Interviewer: The target is ABC-three component system middle component 6, from Micrococcales: MTIGSEILEELREPTSVSALWERYNARQRSAAKSRRITFDWFSLALAALYAMRLVDTSDSGYIRRAHVS

The starting antibody Fv, numbered sequentially along each chain, is: VH: EVQLQQSGAELVRPGASVKLSCTASGFTFTEYLIHWVKQRPEQGLEWIGRIFTEDDETRYAPKFQDKATITADTSSNTAYLQLSSLTSEDTAVYYCTRNIPPGGQALAYWGQGTTLTVSS VL: DIQMTQTTSSLSASLGDRVTISCRASQDIRGDLNWYQQKPDGTVKLLIYYTSRLQSGVPSRFSGSGSGTDYSLTISNLEQEDIATYFCQQGYNSPYTFGGGTKLEIK

The predicted pose of the binder on its target:
């Protein structure tokens, strides 16, 4: 879940998938990691967050953190 | 064309409240964040807060948490900034703005500003 | 809160010059840095978002760069209409704070 927790850290506002990927990529460049995940791995992690009910979609189709109460 | 039309200048007494309006056109109102920004004379820009117009979720800078209330009315495409317990420090120009979607918080479109003067 | 610092409060340059305005964040903002122009009449426009992306309708003589905590706006071939105050703003984390501004004058 390290990828998933990093995605959640970047998801502070309702955000499109493409914009969230851009934020995650900037995180990867900033960290200067030798191995970077691809969009396919990012997409799988995002789907897992959705399945775990940690994210959902707004009526406008944005990804957001799931409402806890 | 995207437009944010703000209400006219206000002159109010200390201790009162005021409600500023910002009417949107040229975009789907419920798809965006509306932000409010304060600028005192000869000073920089201060972010007050924002509302997501779809679900009315608001967030405020800590400095404005007990000063400002942001609301929206989707039937009239209008956002509001209410300021309470006014003091001379609230004298400023107030801007409403719309973010650059999707997911960015860059303020792509700005209203013309509303001047608020708090004077005894 | 993330503090945004523009150490140069005013700057004078000649027409045709290349001008660079700096902005520093108190922590890594992952490239989520925006630039605004405020004309003397109070009109505010977005110039650059996410470090280097040019907003629609903005002349290509404006460019942005930077990463981490250090960012800059460059105006090449300075024109009379570029007389304004320039603000940076981070969009990474609420509250979305602004720099103190840099006033650009033509000498």
């Amino acid at each position: 879940m390290t990828i998933g927790s990093e995605i959640l850290e970047e998801l502070r506002e309702p955000t499109s998938v493409s914009a969230l990927w851009e934020r995650y990529n900037a995180r990867q460049r900033s960290a200067a990691k030798s191995r970077r995940i691809t969009f396919d791995w990012f997409s799988l992690a995002l789907a897992a967050l959705y399945a775990m009910r940690l994210v959902d979609t707004s009526d406008s189709g944005y990804i957001r953190r799931a409402h806890v109460s | 064309e995207v437009q944010l039309q703000q209400s006219g200048a206000e002159l109010v007494r200390p201790g009162a409240s005021v409600k500023l309006s910002c009417t949107a056109s040229g975009f789907t109102f419920t798809e965006y964040l509306i932000h409010w920004v304060k600028q005192r004379p000869e000073q920089g820009l201060e972010w007050i807060g924002r509302i997501f117009t779809e679900d009315d979720e608001t967030r405020y800078a800590p400095k404005f948490q007990d000063k400002a209330t942001i609301t929206a009315d989707t039937s009239s495409n209008t956002a509001y900034l209410q300021l309470s317990s006014l003091t001379s420090e609230d004298t400023a120009v107030y801007y409403c703005t719309r973010n650059i979607p999707p997911g960015g918080q860059a303020l792509a479109y700005w209203g013309q500003g509303t001047t608020l003067t708090v004077s005894s | 809160d993330i503090q945004m610092t523009q150490t140069t409060s005013s700057l004078s340059a000649s027409l045709g010059d290349r001008v660079t305005i700096s902005c520093r964040a108190s922590q890594d903002i992952r490239g989520d840095l925006n630039w605004y122009q405020q004309k003397p009449d109070g009109t505010v426009k977005l110039l650059i978002y996410y470090t280097s992306r040019l907003q629609s309708g903005v002349p290509s003589r404006f460019s942005g760069s930077g990463s981490g905590t250090d960012y800059s706006l460059t105006i090449s071939n300075l024109e009379q209409e570029d007389i304004a105050t320039y603000f940076c703003q981070q969009g990474y984390n609420s509250p979305y704070t602004f720099g103190g501004g840099t006033k650009l004058e033509i000498k």

Designer: All structures and binding effects here are computed predictions, not measurements.

Interviewer: How does heavy P102H affect recognition of the target?

Designer: Predicted recognition looks essentially the same. In CDR-H3, proline rests against the target's Ser16 and Tyr62, whereas histidine only grazes Ser16, Ser18 and Ala19. Heavy Pro101 picks up Tyr62, perhaps compensating. The starting design remains the template for further substitutions.

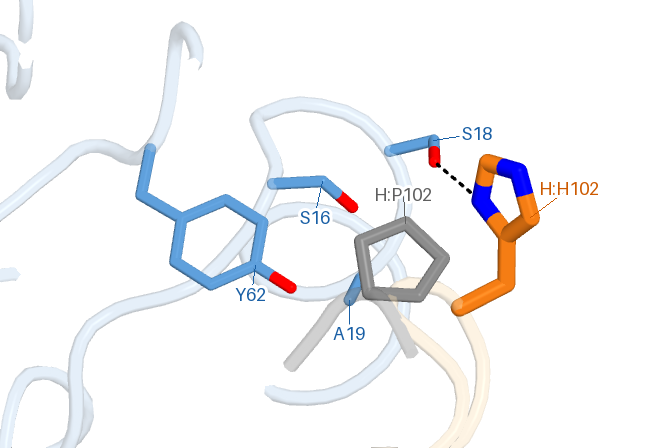
Heavy P102H near target Ser16, Ser18, Ala19 and Tyr62, with the old side chain gray, the new one orange and the target blue. In every panel, a dashed line is a polar contact in that particular model; the discussion ignores those that don't recur across predictions.

Interviewer: What happens to binding in the heavy E54D variant?

Designer: It likely stays put, so the template keeps glutamate. Either acid in this CDR-H2 position hydrogen-bonds to the target's Ser60 and the backbone of Asp59 and Ser60. Aspartate trades packing for a hydrogen bond to Ser58, but still sits near Asp59's like charge.

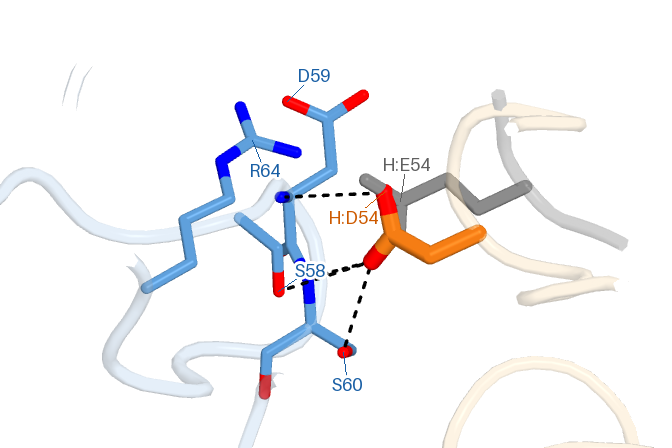
Heavy E54D beside target Ser58, Asp59, Ser60 and Arg64.

Interviewer: Does light R30S leave binding intact?

Designer: No, it is predicted to impair binding, and arginine stays. This CDR-L1 arginine forms a salt bridge with the target's Glu10 and lies against Arg27 despite their shared charge. Serine lacks that reach and charge, though the variant cannot be placed reliably enough to confirm the explanation.

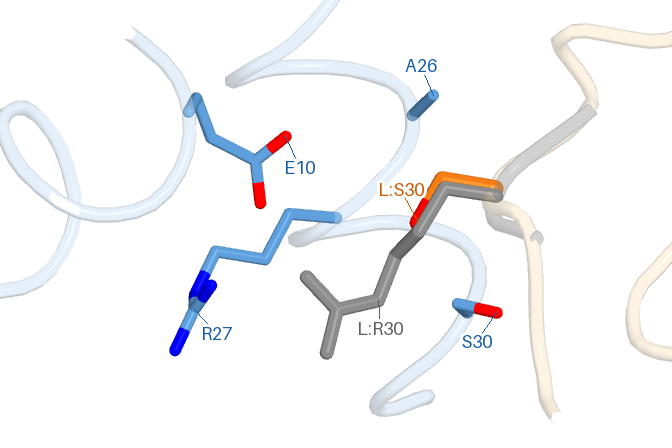
Light R30S laid onto the template's pose, near target Glu10, Ala26, Arg27 and Ser30.

Interviewer: Does heavy D55Y weaken or strengthen binding?

Designer: The prediction is that it weakens it, so aspartate is retained. Its salt bridge from CDR-H2 to the target's Arg64 gives way to packing and a hydrogen bond, probably a poorer match for a positive charge. Heavy Glu31 and Phe52 also lose hold of target Tyr62.

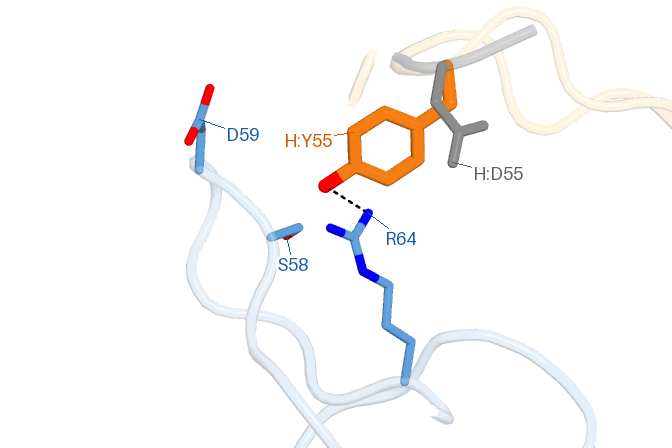
Heavy D55Y with target Ser58, Asp59 and Arg64.

Interviewer: Should I expect heavy E31N and L33N, together with light R30F, to boost binding?

Designer: No, expect a steep decline; the template is unchanged. In CDR-H1, Glu31's backbone bonds to the target's Tyr62 and Leu33 skims Glu13, while light Arg30 pairs with Glu10. Phenylalanine cannot supply that charge, but with simultaneous changes and no dependable pose, I cannot assign blame.

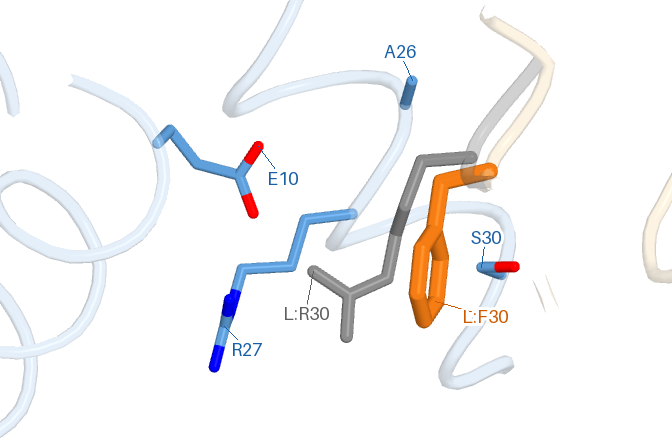
Light R30F superimposed on the template's pose, by target Glu10, Ala26, Arg27 and Ser30.

Interviewer: Could you help me understand the effect of heavy L33I on recognition?

Designer: Predicted recognition improves, and this becomes the template. Leucine only brushes the target's Glu13, and isoleucine brushes Pro14 as well. Elsewhere, heavy Thr30 gains a backbone bond to target Ser60, heavy Phe52 meets Ser58 and light Tyr50 meets Glu22. Isoleucine's branching near the backbone may subtly reseat the antibody.

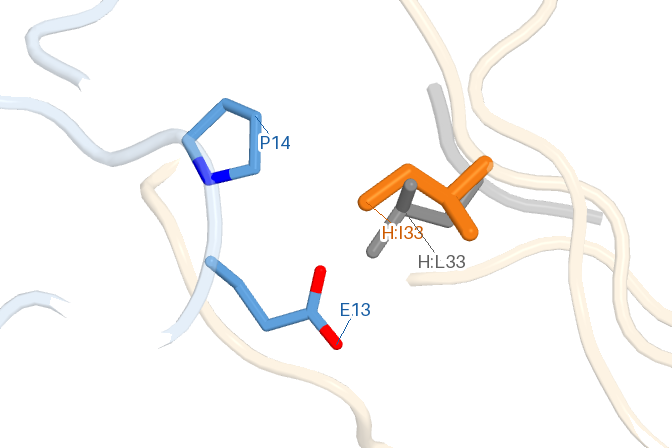
Heavy L33I next to target Glu13 and Pro14.

Interviewer: What happens to binding with heavy P102S?

Designer: It likely goes down, so proline stays. Its packing against the target's Ser16 fades to glancing contact, and heavy Thr30's bond to Ser60 disappears, although heavy Pro101 gains contacts with Ser16 and Tyr62. Histidine was tolerated in the earlier template, so lost proline rigidity alone is a doubtful explanation.

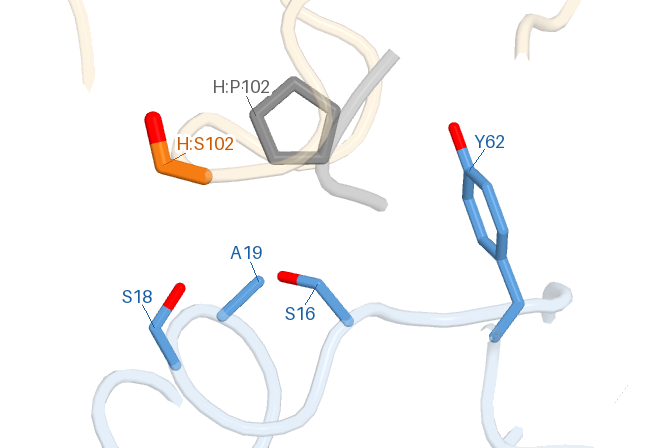
Heavy P102S facing target Ser16, Ser18, Ala19 and Tyr62.

Interviewer: Does heavy G103I leave binding intact?

Designer: No, modelled binding is severely impaired, and the substitution is dropped. This CDR-H3 glycine bonds through its backbone to the target's Arg23. Isoleucine may not suit the loop's present shape, but no trustworthy pose emerges to show that.

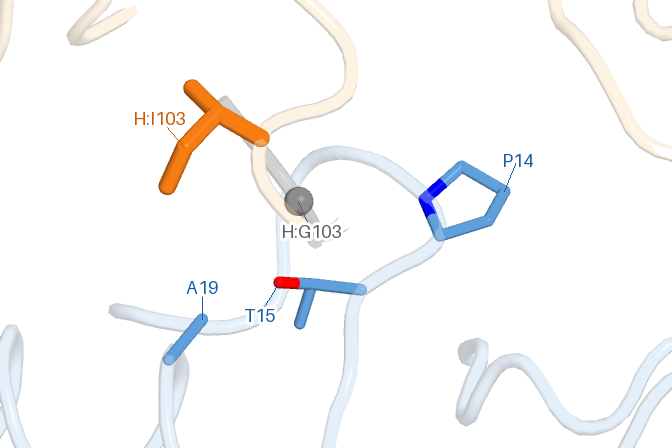
Heavy G103I near target Pro14, Thr15 and Ala19.

Interviewer: Does light S94R weaken or strengthen binding?

Designer: It strengthens predicted binding and joins the template. The CDR-L3 serine has no lasting contact, whereas arginine reaches the target's Arg12 backbone and forms a salt bridge with Glu13. Heavy Arg59 gives up those same interactions, so the light chain may simply offer a better approach to this acid. Light Tyr92 also gains a backbone bond to Arg23.

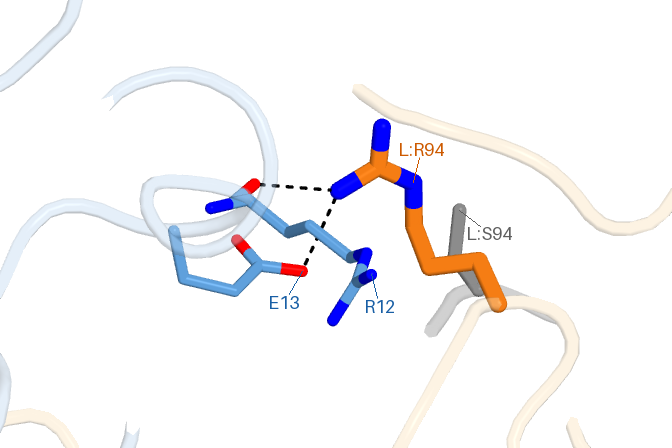
Light S94R alongside target Arg12 and Glu13.

Interviewer: With that template, should I expect a boost from heavy G103I?

Designer: No, expect a decline, so glycine remains. Here it lightly touches the target's Pro14, Thr15, Ser16 and Tyr62, while isoleucine finds no stable partner. Heavy Gln105 loses Glu13 and heavy Thr30 loses Ser60, suggesting that the added bulk disturbs the surrounding loops.

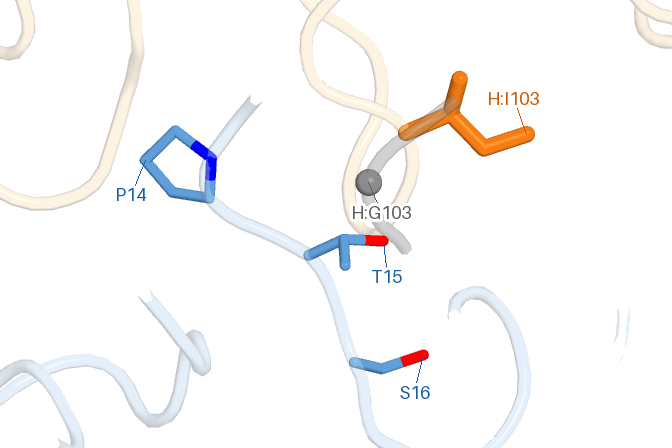
Heavy G103I by target Pro14, Thr15 and Ser16.

Interviewer: How does heavy P101E affect recognition?

Designer: It looks essentially the same in the prediction, and the template keeps proline. This CDR-H3 residue only skims the target's Tyr62, so there is probably little to lose at this stage. Glutamate makes no persistent contact, and heavy Pro102 slips off Ser16.

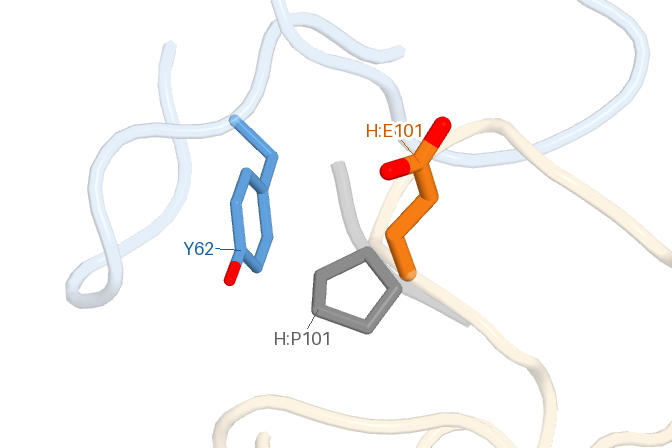
Heavy P101E near target Tyr62.

Interviewer: What happens to binding in the heavy D55E variant?

Designer: It likely stays put, and aspartate is kept. Glutamate preserves the salt bridge to the target's Arg64 and adds packing there, but gives up a hydrogen bond to His67. Heavy Glu54 loses its own bridge to Arg64. Set beside tyrosine, this suggests that charge matters more than exact length.

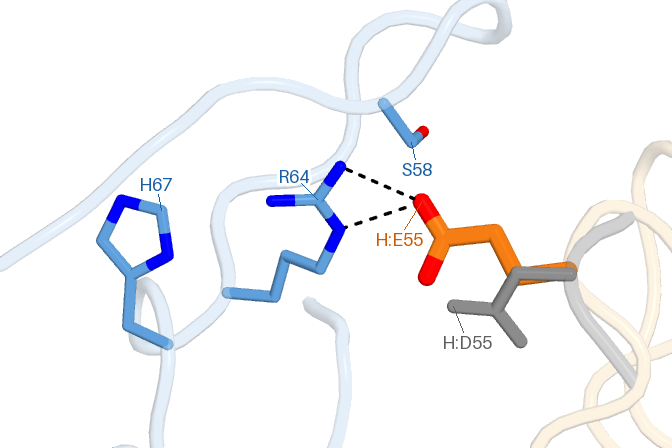
Heavy D55E with target Ser58, Arg64 and His67.

Interviewer: Does light Y92W leave binding intact?

Designer: No, the model has it impairing binding, so tyrosine stays. In CDR-L3, tyrosine lies against the target's Arg12 and makes backbone bonds with Arg12 and Arg23. Tryptophan keeps the Arg12 bond but leans on Arg23 instead of bonding to it. Light Arg30 also loses its bridge to Glu10, perhaps displaced by the larger ring.

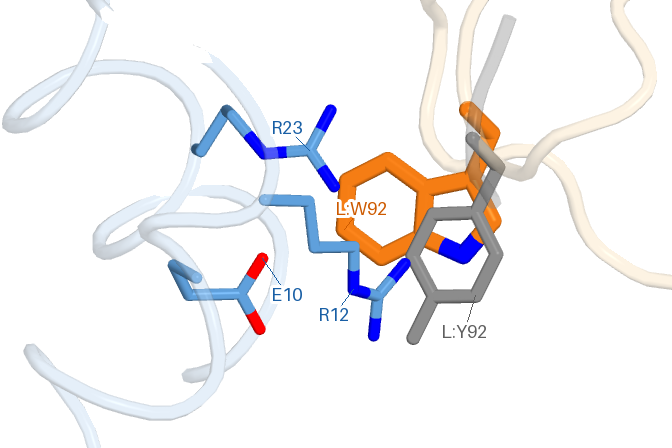
Light Y92W among target Glu10, Arg12 and Arg23.

Interviewer: Do heavy P102S, G103I and Q105N together weaken or strengthen binding?

Designer: They strengthen it in the prediction, and all enter the template. Yet Ser102 loses proline's packing and backbone bond at the target's Ser16, Ile103 has no steady partner, and Asn105 only grazes Glu13 and Arg23, where glutamine packed against Glu13. The gains lie nearby: heavy Asn99 hydrogen-bonds to target Tyr62, while heavy Pro101 rests on that ring and bonds through its backbone to Ser16.

I infer that CDR-H3 rearranges as a unit. P102S and G103I each lowered predicted binding alone, and Q105N has no separate variant, so none can take individual credit.

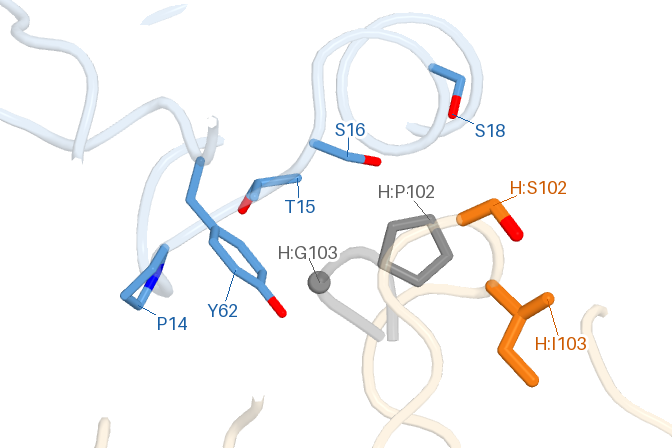
Heavy P102S and G103I near target Pro14, Thr15, Ser16, Ser18 and Tyr62.

Interviewer: Should I expect light R30Y to boost binding?

Designer: No, expect a decline; arginine is retained. Tyrosine still lies against the target's Arg27 and Ser30 and removes the like-charge pairing, but loses Ala26 and the Glu10 salt bridge. Together with serine's result, that suggests the bridge outweighs any repulsion.

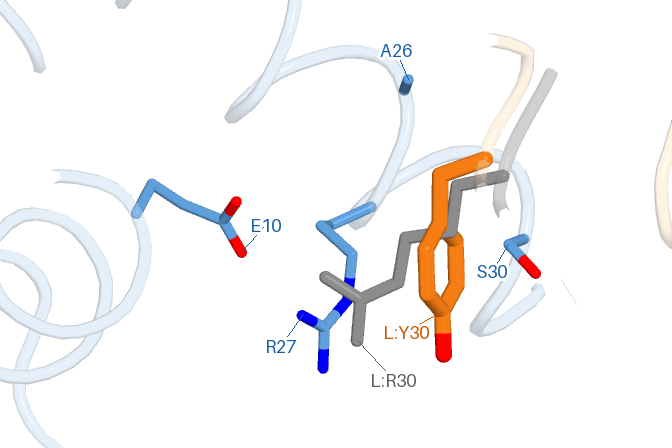
Light R30Y beside target Glu10, Ala26, Arg27 and Ser30.

Interviewer: What is the effect on recognition of heavy N99D with light Y92E and P95V?

Designer: Predicted recognition suffers badly, and none is adopted. Asp99 loses asparagine's hydrogen bond to the target's Tyr62, while heavy Phe52 leaves Tyr62 and heavy Pro101 loses its Ser16 bond. Light Glu92 trades tyrosine's backbone bond to Arg23 for one to Arg12 and salt bridges with both arginines. Light position 95 makes no steady contact either way. The heavy-chain losses may outweigh the new charge pairs, but the substitutions cannot be separated.

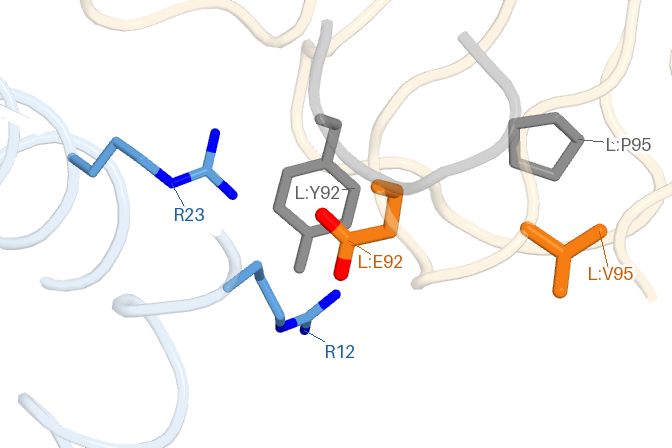
Light Y92E and P95V with target Arg12 and Arg23.

Interviewer: Which design comes out best overall?

Designer: The one carrying heavy L33I, P102S, G103I and Q105N with light S94R. Its predicted binding is far better than the start's, with moderate confidence in the interface. Its sequence is: VH: EVQLQQSGAELVRPGASVKLSCTASGFTFTEYIIHWVKQRPEQGLEWIGRIFTEDDETRYAPKFQDKATITADTSSNTAYLQLSSLTSEDTAVYYCTRNIPSIGNALAYWGQGTTLTVSS VL: DIQMTQTTSSLSASLGDRVTISCRASQDIRGDLNWYQQKPDGTVKLLIYYTSRLQSGVPSRFSGSGSGTDYSLTISNLEQEDIATYFCQQGYNRPYTFGGGTKLEIK

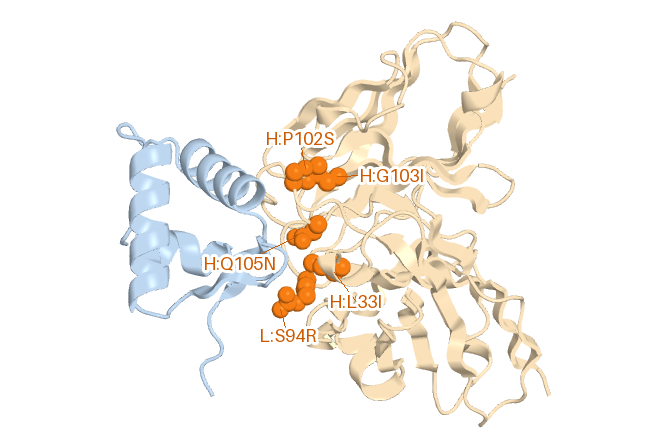
The whole final complex, with the target pale blue, the binder pale orange and side chains that differ from the start as orange spheres.

Interviewer: What does this target want from a binder?

Designer: The predictions favor matched charges around a snugly packed patch. Target Glu13 takes heavy Arg50 and light Arg94, supported by light Tyr96. Glu10 pairs with light Arg30, and Glu22 with light Arg53. Target Arg23 meets light Asp32, and Arg64 suits either acid at heavy 55.

Target Pro14 and Tyr62 take nonpolar packing, from heavy Ile33, Phe52 and Pro101 between them, with heavy Asn99 and the Glu31 backbone hydrogen-bonding to Tyr62. Either acid at heavy 54 serves the Asp59–Ser60 loop.

The predictions argue against neutral residues at light 30, tyrosine at heavy 55, tryptophan at light 92, and introducing heavy Ser102 or Ile103 alone. They favor judging CDR-H3 substitutions together, and weighing any new salt bridge against what is lost elsewhere.